Side-chain substitutions in a nanobody modelled against an Eggerthella DUF2442 protein

The chosen site on the DUF2442 domain-containing protein from Eggerthella posed a mixed chemical problem. Acidic side chains, which are costly to remove from water without a polar partner, lay among aromatic and aliphatic groups that favor burial. A binder had to accommodate both on one surface. All structures and binding outcomes described here were computed predictions, not measurements.

Target sequence: MRQELLENCLVVGPKPSEPHVVAVSAEDSRHLLLEYETGERKRFDASPWFKGEFFSRLGDAEYFQRVRVIDGGMAVGWPEGQDIGPEDLYDLGVPVQ

Starting nanobody sequence: QVQLQESGGGLVQPGGSLRLSCSASGSTGSIRVMGWYRQALGKQRELVANISNKGRIYYIDSVKGRFTISRDNAKNMVYLQMNSLKPEDTAVYFCNAVVRRRRTGAINDEYWGQGTQVTVSS

Modelled complex:
Amino acid sequence: MRQELLENCLVVGPKPSEPHVVAVSAEDSRHLLLEYETGERKRFDASPWFKGEFFSRLGDAEYFQRVRVIDGGMAVGWPEGQDIGPEDLYDLGVPVQ
Amino acid sequence: QVQLQESGGGLVQPGGSLRLSCSASGSTGSIRVMGWYRQALGKQRELVANISNKGRIYYIDSVKGRFTISRDNAKNMVYLQMNSLKPEDTAVYFCNAVVRRRRTGAINDEYWGQGTQVTVSS
């Protein structure tokens, strides 16, 4: 069951139970390859996040490559503090072999 | 809706110290990251330091060991302690906050303070 942030407040309720990410890499300048603790692998298009002064930094291909697993596998993130959370990664990631 | 107010800028000699403060008000529970950017005359605004709601901290290389970012959640405050200041640290310093506005998807709001001038000169 996913939690959602409602406009101007946090959603309170059961914590989402997505599996943890164990590995991440940049496939190209906009896609991530994700490996989950379950063995699932997903391809994730990060380019919708490339907006705003802080987040548009991800559109720099050299910087984008510096992604790593953070928060014990709940998210992926970049050195300056940009991150993408578990619901987005799992729900929007496309399964791959 | 998050409002940010900076304070603590001023004129200081090389080697001196300043402490910048940023007060956040409004819907502060949704803030994921707070930080400091700076803009020197004729240059693009650049990130200086960030701190996430989970306590992850980032500094640019030129300030590591001299600047310390910290967060007081009870007061909704973020601080930048700036030690061993150099003339190249002269800039307008802006507080920034990143807020997640919607459920799944890339909808973030980025809020900015008005800026506070830091001048390092003899």
């Amino acid at each position: 069951m996913r939690q959602e942030l409602l406009e101007n407040c946090l959603v309170v309720g059961p914590k989402p139970s997505e599996p943890h990410v164990v590995a991440v890499s940049a496939e190209d300048s906009r896609h991530l390859l994700l490996e989950y603790e379950t063995g699932e692998r997903k391809r994730f298009d990060a380019s919708p996040w490339f907006k705003g002064e802080f987040f548009s930094r991800l559109g720099d291909a050299e910087y984008f490559q510096r992604v790593r697993v953070i928060d014990g596998g709940m998210a992926v993130g970049w050195p300056e503090g940009q991150d993408i959370g578990p619901e987005d990664l799992y729900d929007l990631g496309v399964p791959v072999q | 809706q998050v409002q940010l107010q900076e304070s603590g800028g001023g004129l200081v000699q090389p080697g001196g110290s300043l402490r910048l403060s940023c007060s956040a008000s409004g819907s502060t529970g949704s803030i994921r990251v707070m930080g400091w950017y700076r803009q020197a005359l004729g240059k693009q605004r650049e990130l200086v330091a960030n701190i996430s709601n989970k306590g992850r901290i980032y500094y640019i290389d030129s300030v590591k060991g001299r600047f310390t970012i910290s967060r007081d959640n009870a007061k909704n405050m973020v601080y930048l302690q700036m030690n061993s200041l150099k003339p190249e640290d002269t800039a307008v310093y802006f507080c920034n906050a990143v807020v997640r506005r919607r459920r799944t998807g890339a909808i973030n709001d980025e809020y900015w303070g008005q800026g506070t001038q830091v001048t390092v000169s003899s």

Residues were numbered sequentially along each chain, without an antibody numbering scheme. In the starting model, nanobody R32, R56, R45 and R103 formed salt bridges with target carboxylates, while V33, V98 and N108 lay against the target's F54/F55 pair. Every substitution was made in the nanobody, and each variant was compared with the parent sequence, meaning the best design up to that point.

The first variant combined R56->K in CDR2 with T104->S in CDR3, and the modelled interface deteriorated. R56 had rested on target I70 and formed salt bridges with D71 and D83. In a shifted pose, lysine kept none of these contacts and sat near the like-charged target R68, while serine lost the threonine's packing against target D88 and L92. Either loss could have contributed.

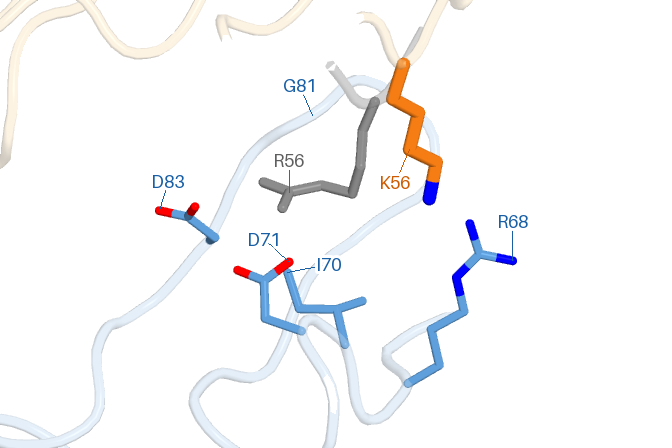
R56->K near target R68, I70, D71, G81 and D83, with the old side chain gray, the new one orange and target residues blue. Here and below, any dashes link polar atoms that lie close in one sampled model; the description keeps to bonds found in a majority of the models.

S30->D in CDR1, paired with R100->F in CDR3, came out about level in the prediction. Position 30 had no stable contact in either form. R100 had only grazed target E87 and D88, whereas phenylalanine packed against F55 and D83. However, the pose shifted, removing the backbone hydrogen bond from nanobody G105 to target D88 and the contact of A106 with target P48. Gains and losses may have cancelled, and the parent sequence was retained.

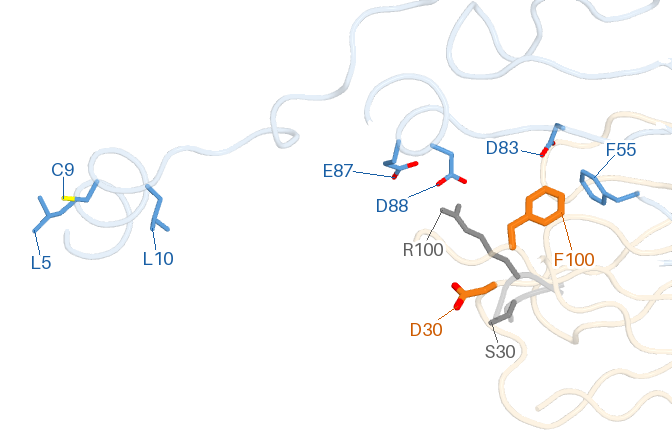
R100->F and S30->D with target L5, C9, L10, F55, D83, E87 and D88.

R56->I alone was inferior by the score. Isoleucine made no lasting contact, giving up both the salt bridges and the packing on target I70. Nanobody K54 and R100 picked up salt bridges to target D71 and D83, respectively, and T104 moved from target L92 to E87, but this rearrangement apparently did not compensate. Arginine's long chain and broad guanidinium group seemed better suited to spanning the two carboxylates.

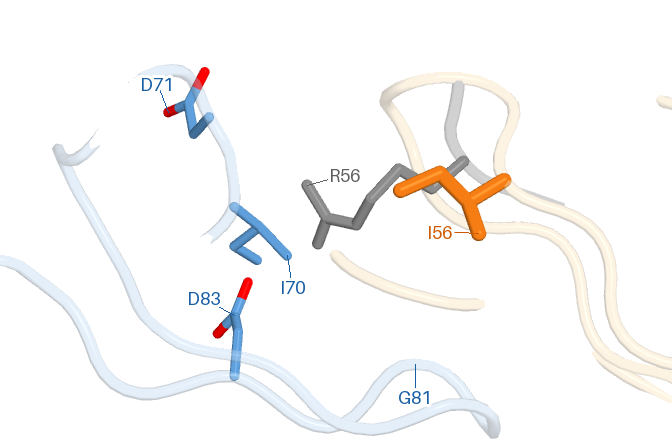
R56->I beside target I70, D71, G81 and D83.

With Y58->T in CDR2, the design fell far behind in the prediction. Tyrosine had covered target loop residues P79 and E80, but threonine reached only E80. Aromatic rings stack favorably on proline, so the missing P79 contact was a plausible cause.

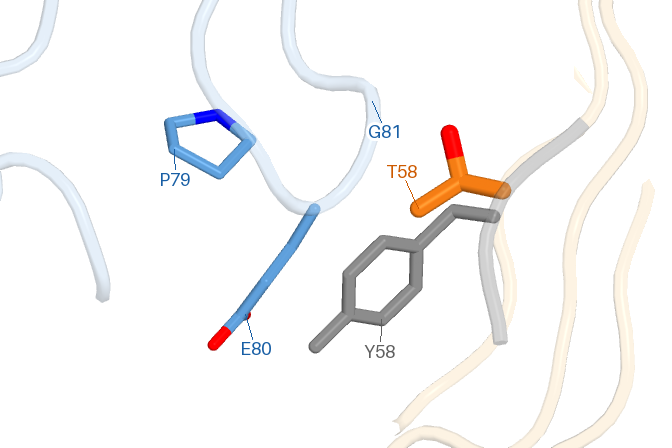
Y58->T beside target P79, E80 and G81.

The variant carrying N50->H in CDR2 and N108->R in CDR3 was much less likely to bind, by the model. No reliable pose emerged, so its contacts could not be assessed. In the parent sequence, N50 had hydrogen-bonded to the backbone of target E80, and N108 had lain against target F55. Both replacements were bulkier and may have crowded these sites, but their effects were not separable.

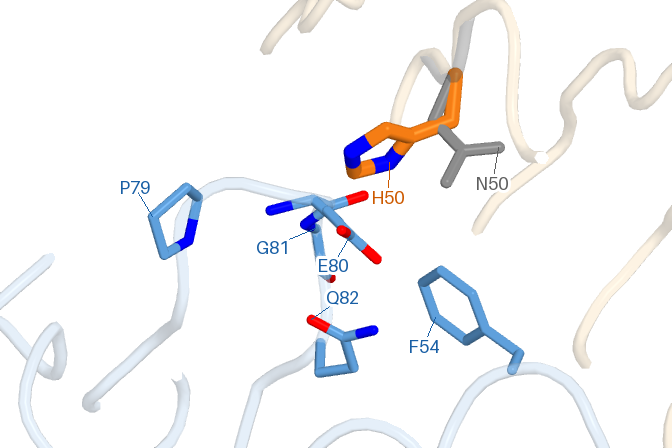
N50->H near target F54, P79, E80, G81 and Q82, with the variant laid onto the earlier pose.

Combining V33->L in CDR1 with Y58->L caused the modelled interface to deteriorate sharply. The model could not place this variant with confidence. Leucine preserved hydrophobicity at both positions, but it changed the branching of the residue facing target F54 and removed the flat ring over P79 and E80.

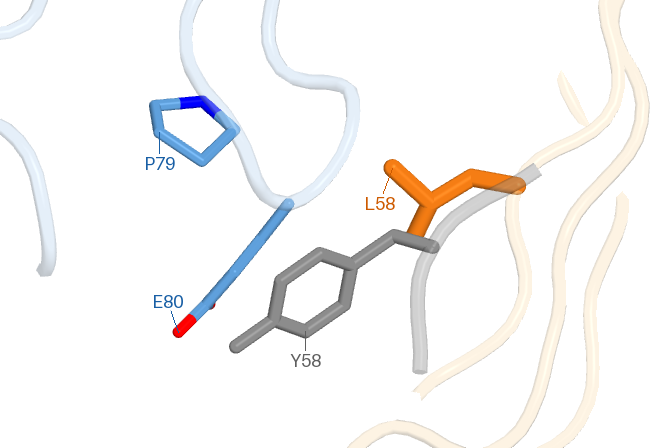
Y58->L with target P79 and E80.

Y58->S by itself was far inferior by the score, and it yielded no dependable pose. Serine retained a hydroxyl group but offered almost none of the surface that had covered target P79 and E80. Together with the threonine result, this suggested that a short hydroxyl-bearing side chain could not replace the ring.

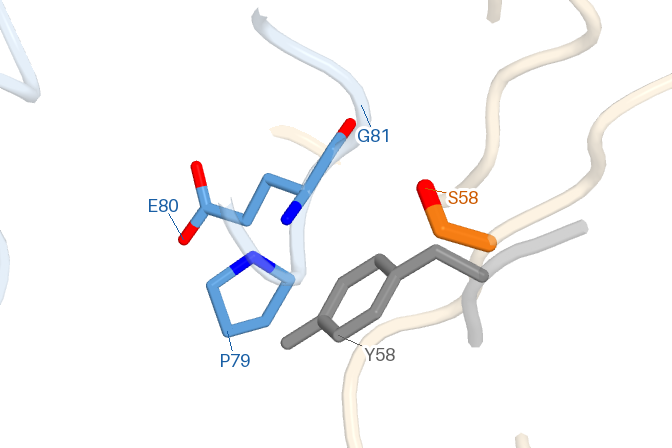
Y58->S near target P79, E80 and G81.

After E110->Y in CDR3, binding became much less likely, by the model. E110 had packed against target G52, E53 and F54 and hydrogen-bonded to the backbone of E53, F54 and F55, where a helix begins. A carboxylate can cap the exposed amide groups at the start of a helix, which tyrosine would do poorly. This explanation rested on the parent structure, because the variant had no trustworthy pose.

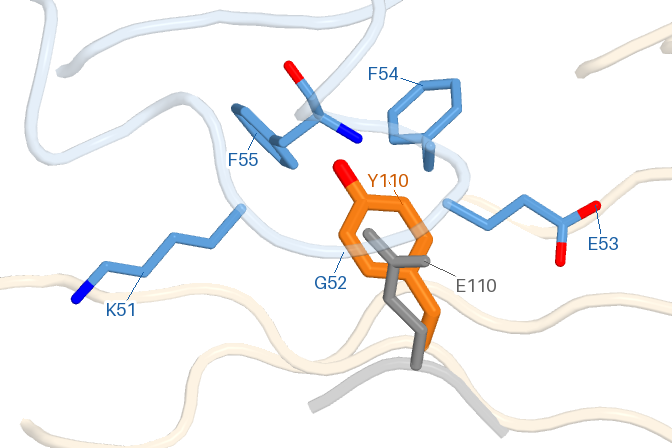
E110->Y near target K51, G52, E53, F54 and F55, with the variant laid onto the earlier pose.

Y58->N together with N108->R came out far behind in the prediction. The substitutions removed the ring facing target P79 and introduced a long cation beside target F55, and no binding geometry was resolved. Since replacing Y58 alone had already been very costly, the result said little about arginine at position 108.

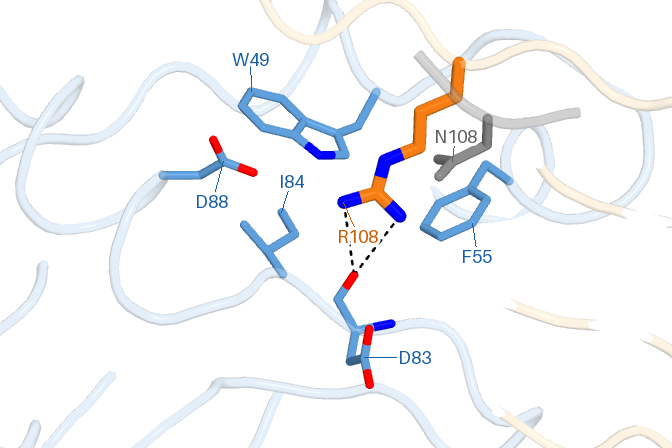
N108->R among target W49, F55, D83, I84 and D88.

V33->I was next combined with R101->T in CDR3, and the modelled interface improved. Isoleucine packed against target F54 as valine had, adding one carbon while preserving the beta branch, and may have filled the space more closely. Position 101 had no persistent contact before or after, and nanobody T104 lost its packing on target L92. Neither substitution was tested alone, so the gain belonged to the pair. This variant became the parent sequence.

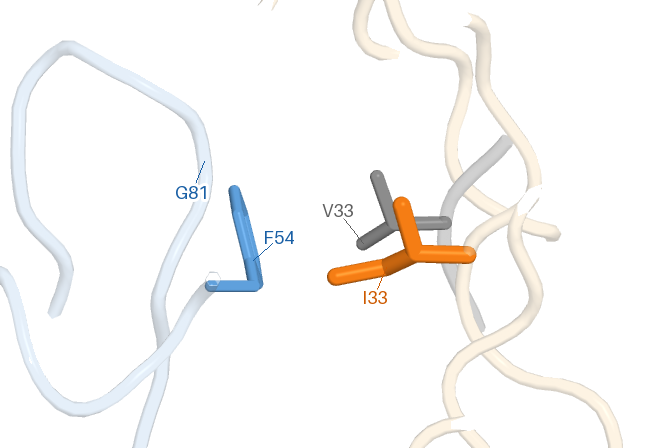
V33->I beside target F54 and G81.

The CDR3 pair V98->M and A106->L proved inferior by the score. Methionine contacted target F54 and F55 just as valine had, and leucine, like alanine, only brushed target W49. The larger side chains thus gained no new partners, although the contacts did not explain the decline.

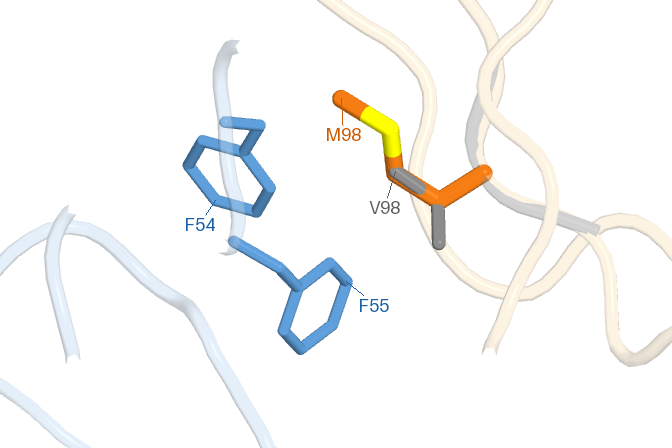
V98->M against target F54 and F55, with the earlier binder laid onto the new pose.

Introducing G105->Y and N108->W into CDR3 left the design far behind in the prediction. Tyrosine packed against target L92, but the glycine's backbone hydrogen bond to target D88 was gone. Tryptophan lay against target F55, as asparagine had. Two large rings may have constrained the loop or crowded the surface, though neither could be blamed individually.

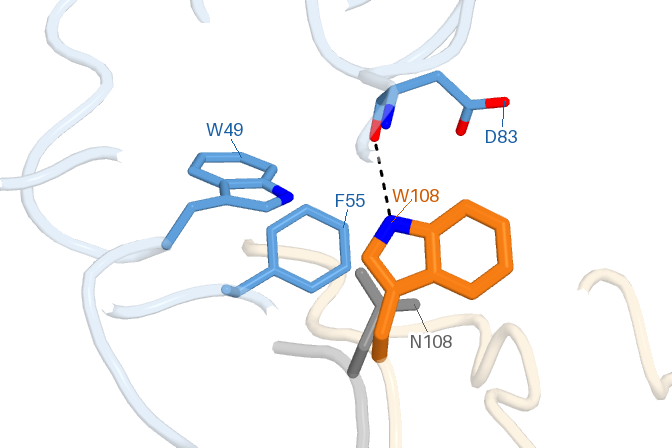
N108->W near target W49, F55 and D83.

A variant with Y58->L and G105->Y was much less likely to bind, by the model. Its position on the target remained uncertain. It lacked both the ring that had covered target P79 and E80 and the flexible glycine that had bonded to D88, and each substitution had already appeared in another strongly disfavored pair.

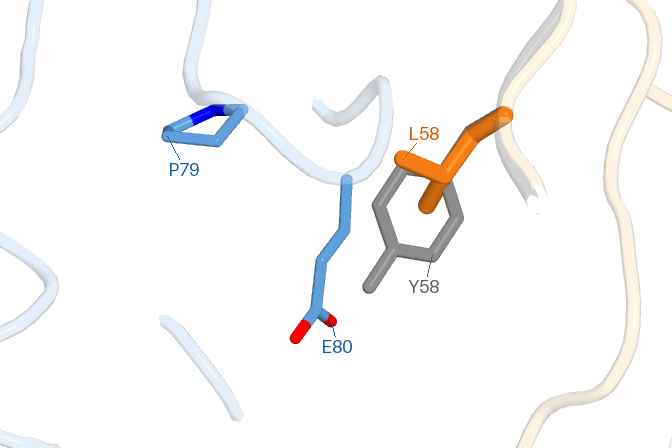
Y58->L near target P79 and E80, with the variant laid onto the earlier pose.

The modelled interface deteriorated severely with R56->E and Y58->V, both in CDR2. No credible complex was obtained. Glutamate put a negative charge where arginine had bridged target D71 and D83, which would be expected to cause repulsion, and valine offered little surface for target P79 and E80.

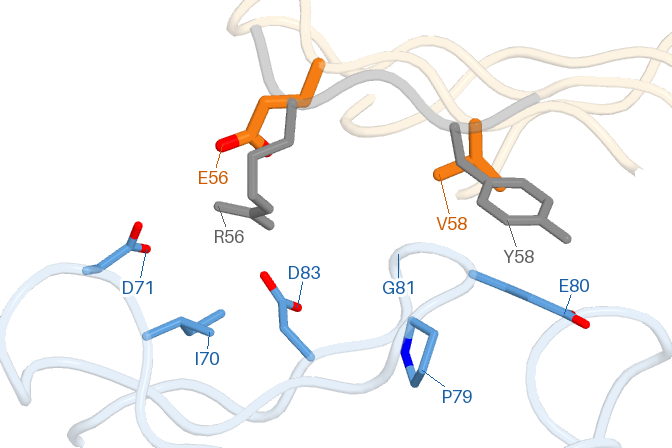
R56->E and Y58->V with target I70, D71, P79, E80, G81 and D83.

R32->K in CDR1, accompanied by Y58->L, was far inferior by the score and gave no well-defined pose. R32 had formed a salt bridge with target D83, which lysine could in principle have maintained. Every variant lacking Y58 had fared very poorly, so the lost ring may have been sufficient to explain the result.

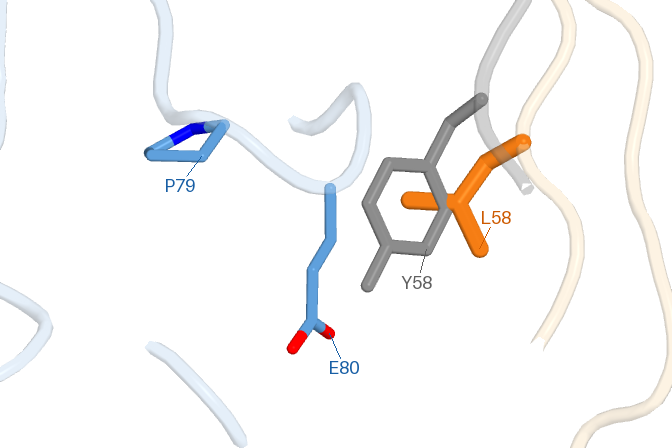
Y58->L alongside target P79 and E80.

K54->Y in CDR2 with N108->V left the predicted likelihood of binding essentially unchanged. The nanobody adopted a different pose, in which tyrosine packed against target P16 and P86, whereas lysine had been at the margin of D71. Position 108 moved from target F55 to P48 and W49. These new nonpolar contacts brought no net advantage, and the parent sequence was kept.

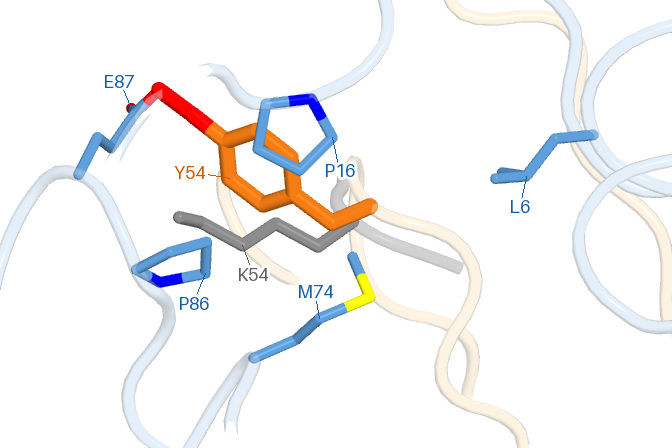
K54->Y with target L6, P16, M74, P86 and E87, with the earlier binder laid onto the new pose.

T104->Y was neither superior nor inferior by the score. Threonine had only skimmed target E87, D88 and D91, while tyrosine packed against L92. Nanobody R32 gained a hydrogen bond to the backbone of target D83 and R100 gained a salt bridge with target E87, but G105 lost its bond to target D88. The exchange appeared roughly even and was not carried forward.

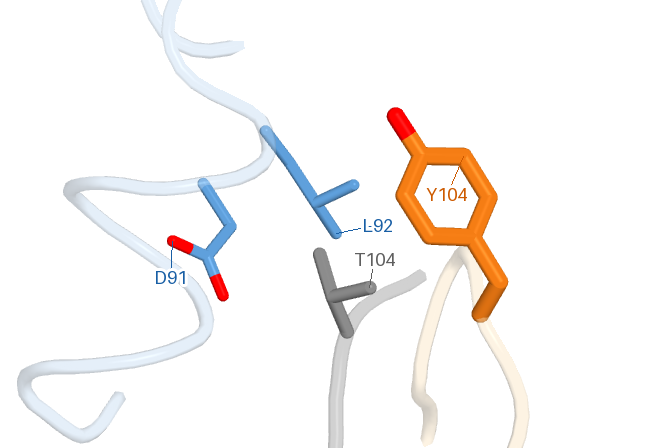
T104->Y near target D91 and L92, with the earlier binder laid onto the new pose.

With A106->H, the design came out ahead in the prediction. Alanine had made marginal contact with target W49, and histidine had no stable target contact, so the contacts did not account for the gain. An effect on the conformation of CDR3 was possible. The substitution was incorporated into the parent sequence.

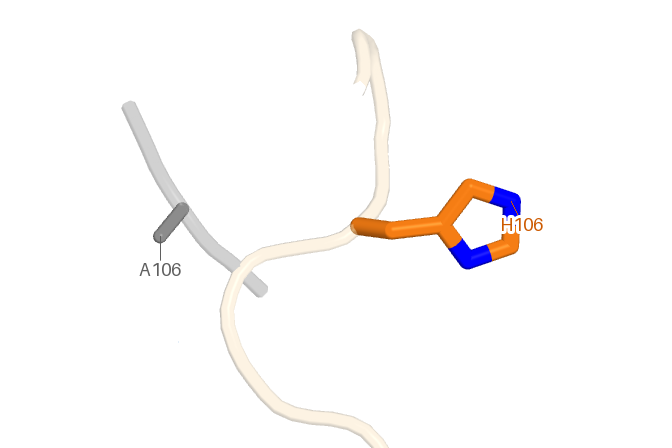
A106->H, with the earlier binder laid onto the new pose and no target residue close enough to be drawn.

K54->S combined with I107->G in CDR3 was more likely to bind, by the model. Serine formed a hydrogen bond with target D71, which lysine had only approached, while glycine gave up most of the isoleucine's packing on target P48 and W49. Nanobody I33, Y37 and R56 gained packing against target F55, F54 and D83, respectively, and L47 lost its contact with target E80. The short hydroxyl side chain and a more flexible loop may have allowed closer seating, but their contributions were not isolated. Both substitutions were retained.

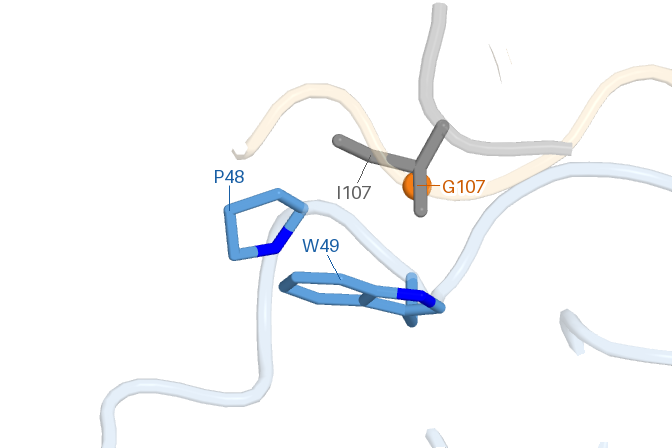
I107->G beside target P48 and W49.

The best design overall therefore carried V33->I, K54->S, R101->T, A106->H and I107->G. It was far superior to the starting nanobody by the score, and its interface was predicted with confidence.

Final nanobody sequence: QVQLQESGGGLVQPGGSLRLSCSASGSTGSIRIMGWYRQALGKQRELVANISNSGRIYYIDSVKGRFTISRDNAKNMVYLQMNSLKPEDTAVYFCNAVVRTRRTGHGNDEYWGQGTQVTVSS

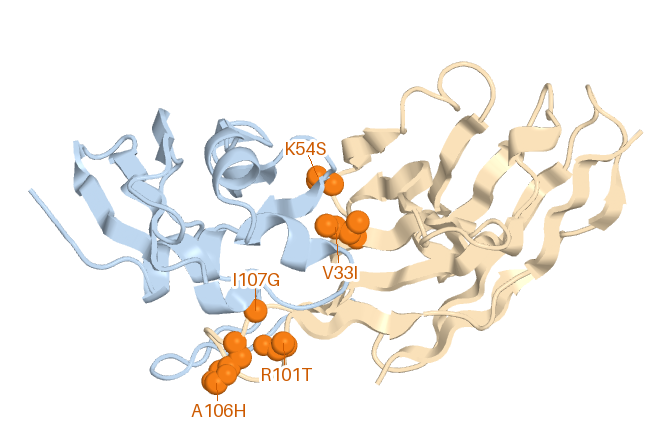
The final complex, with the target pale blue, the nanobody pale orange and side chains differing from the start shown as orange spheres.

Overall, the predictions favored compact hydrophobic residues against target F54 and F55, supplied by nanobody I33 and V98 and flanked by Y37 and N108. Around this core, they favored polar partners for the target's acids. In the final model, nanobody R56 bridged target D71 and D83, R32 paired with D83, R45 with E53, and R100 with E87 and D88, while S54 hydrogen-bonded to D71. The target backbone was engaged by nanobody N50 at E80, H106 at K51 and E110 at E53 through F55.

The clearest predicted preferences, supported by single substitutions, were tyrosine at position 58 to cover target P79 and E80, glutamate at 110 to meet the exposed backbone, and arginine at 56 to span the carboxylates. The predictions argued against small or aliphatic residues at 58, an aromatic replacement at 110, and loss or reversal of the charge at 56. Added bulk at 50, 98, 105 or 108 was also disfavored, although that evidence came only from paired substitutions.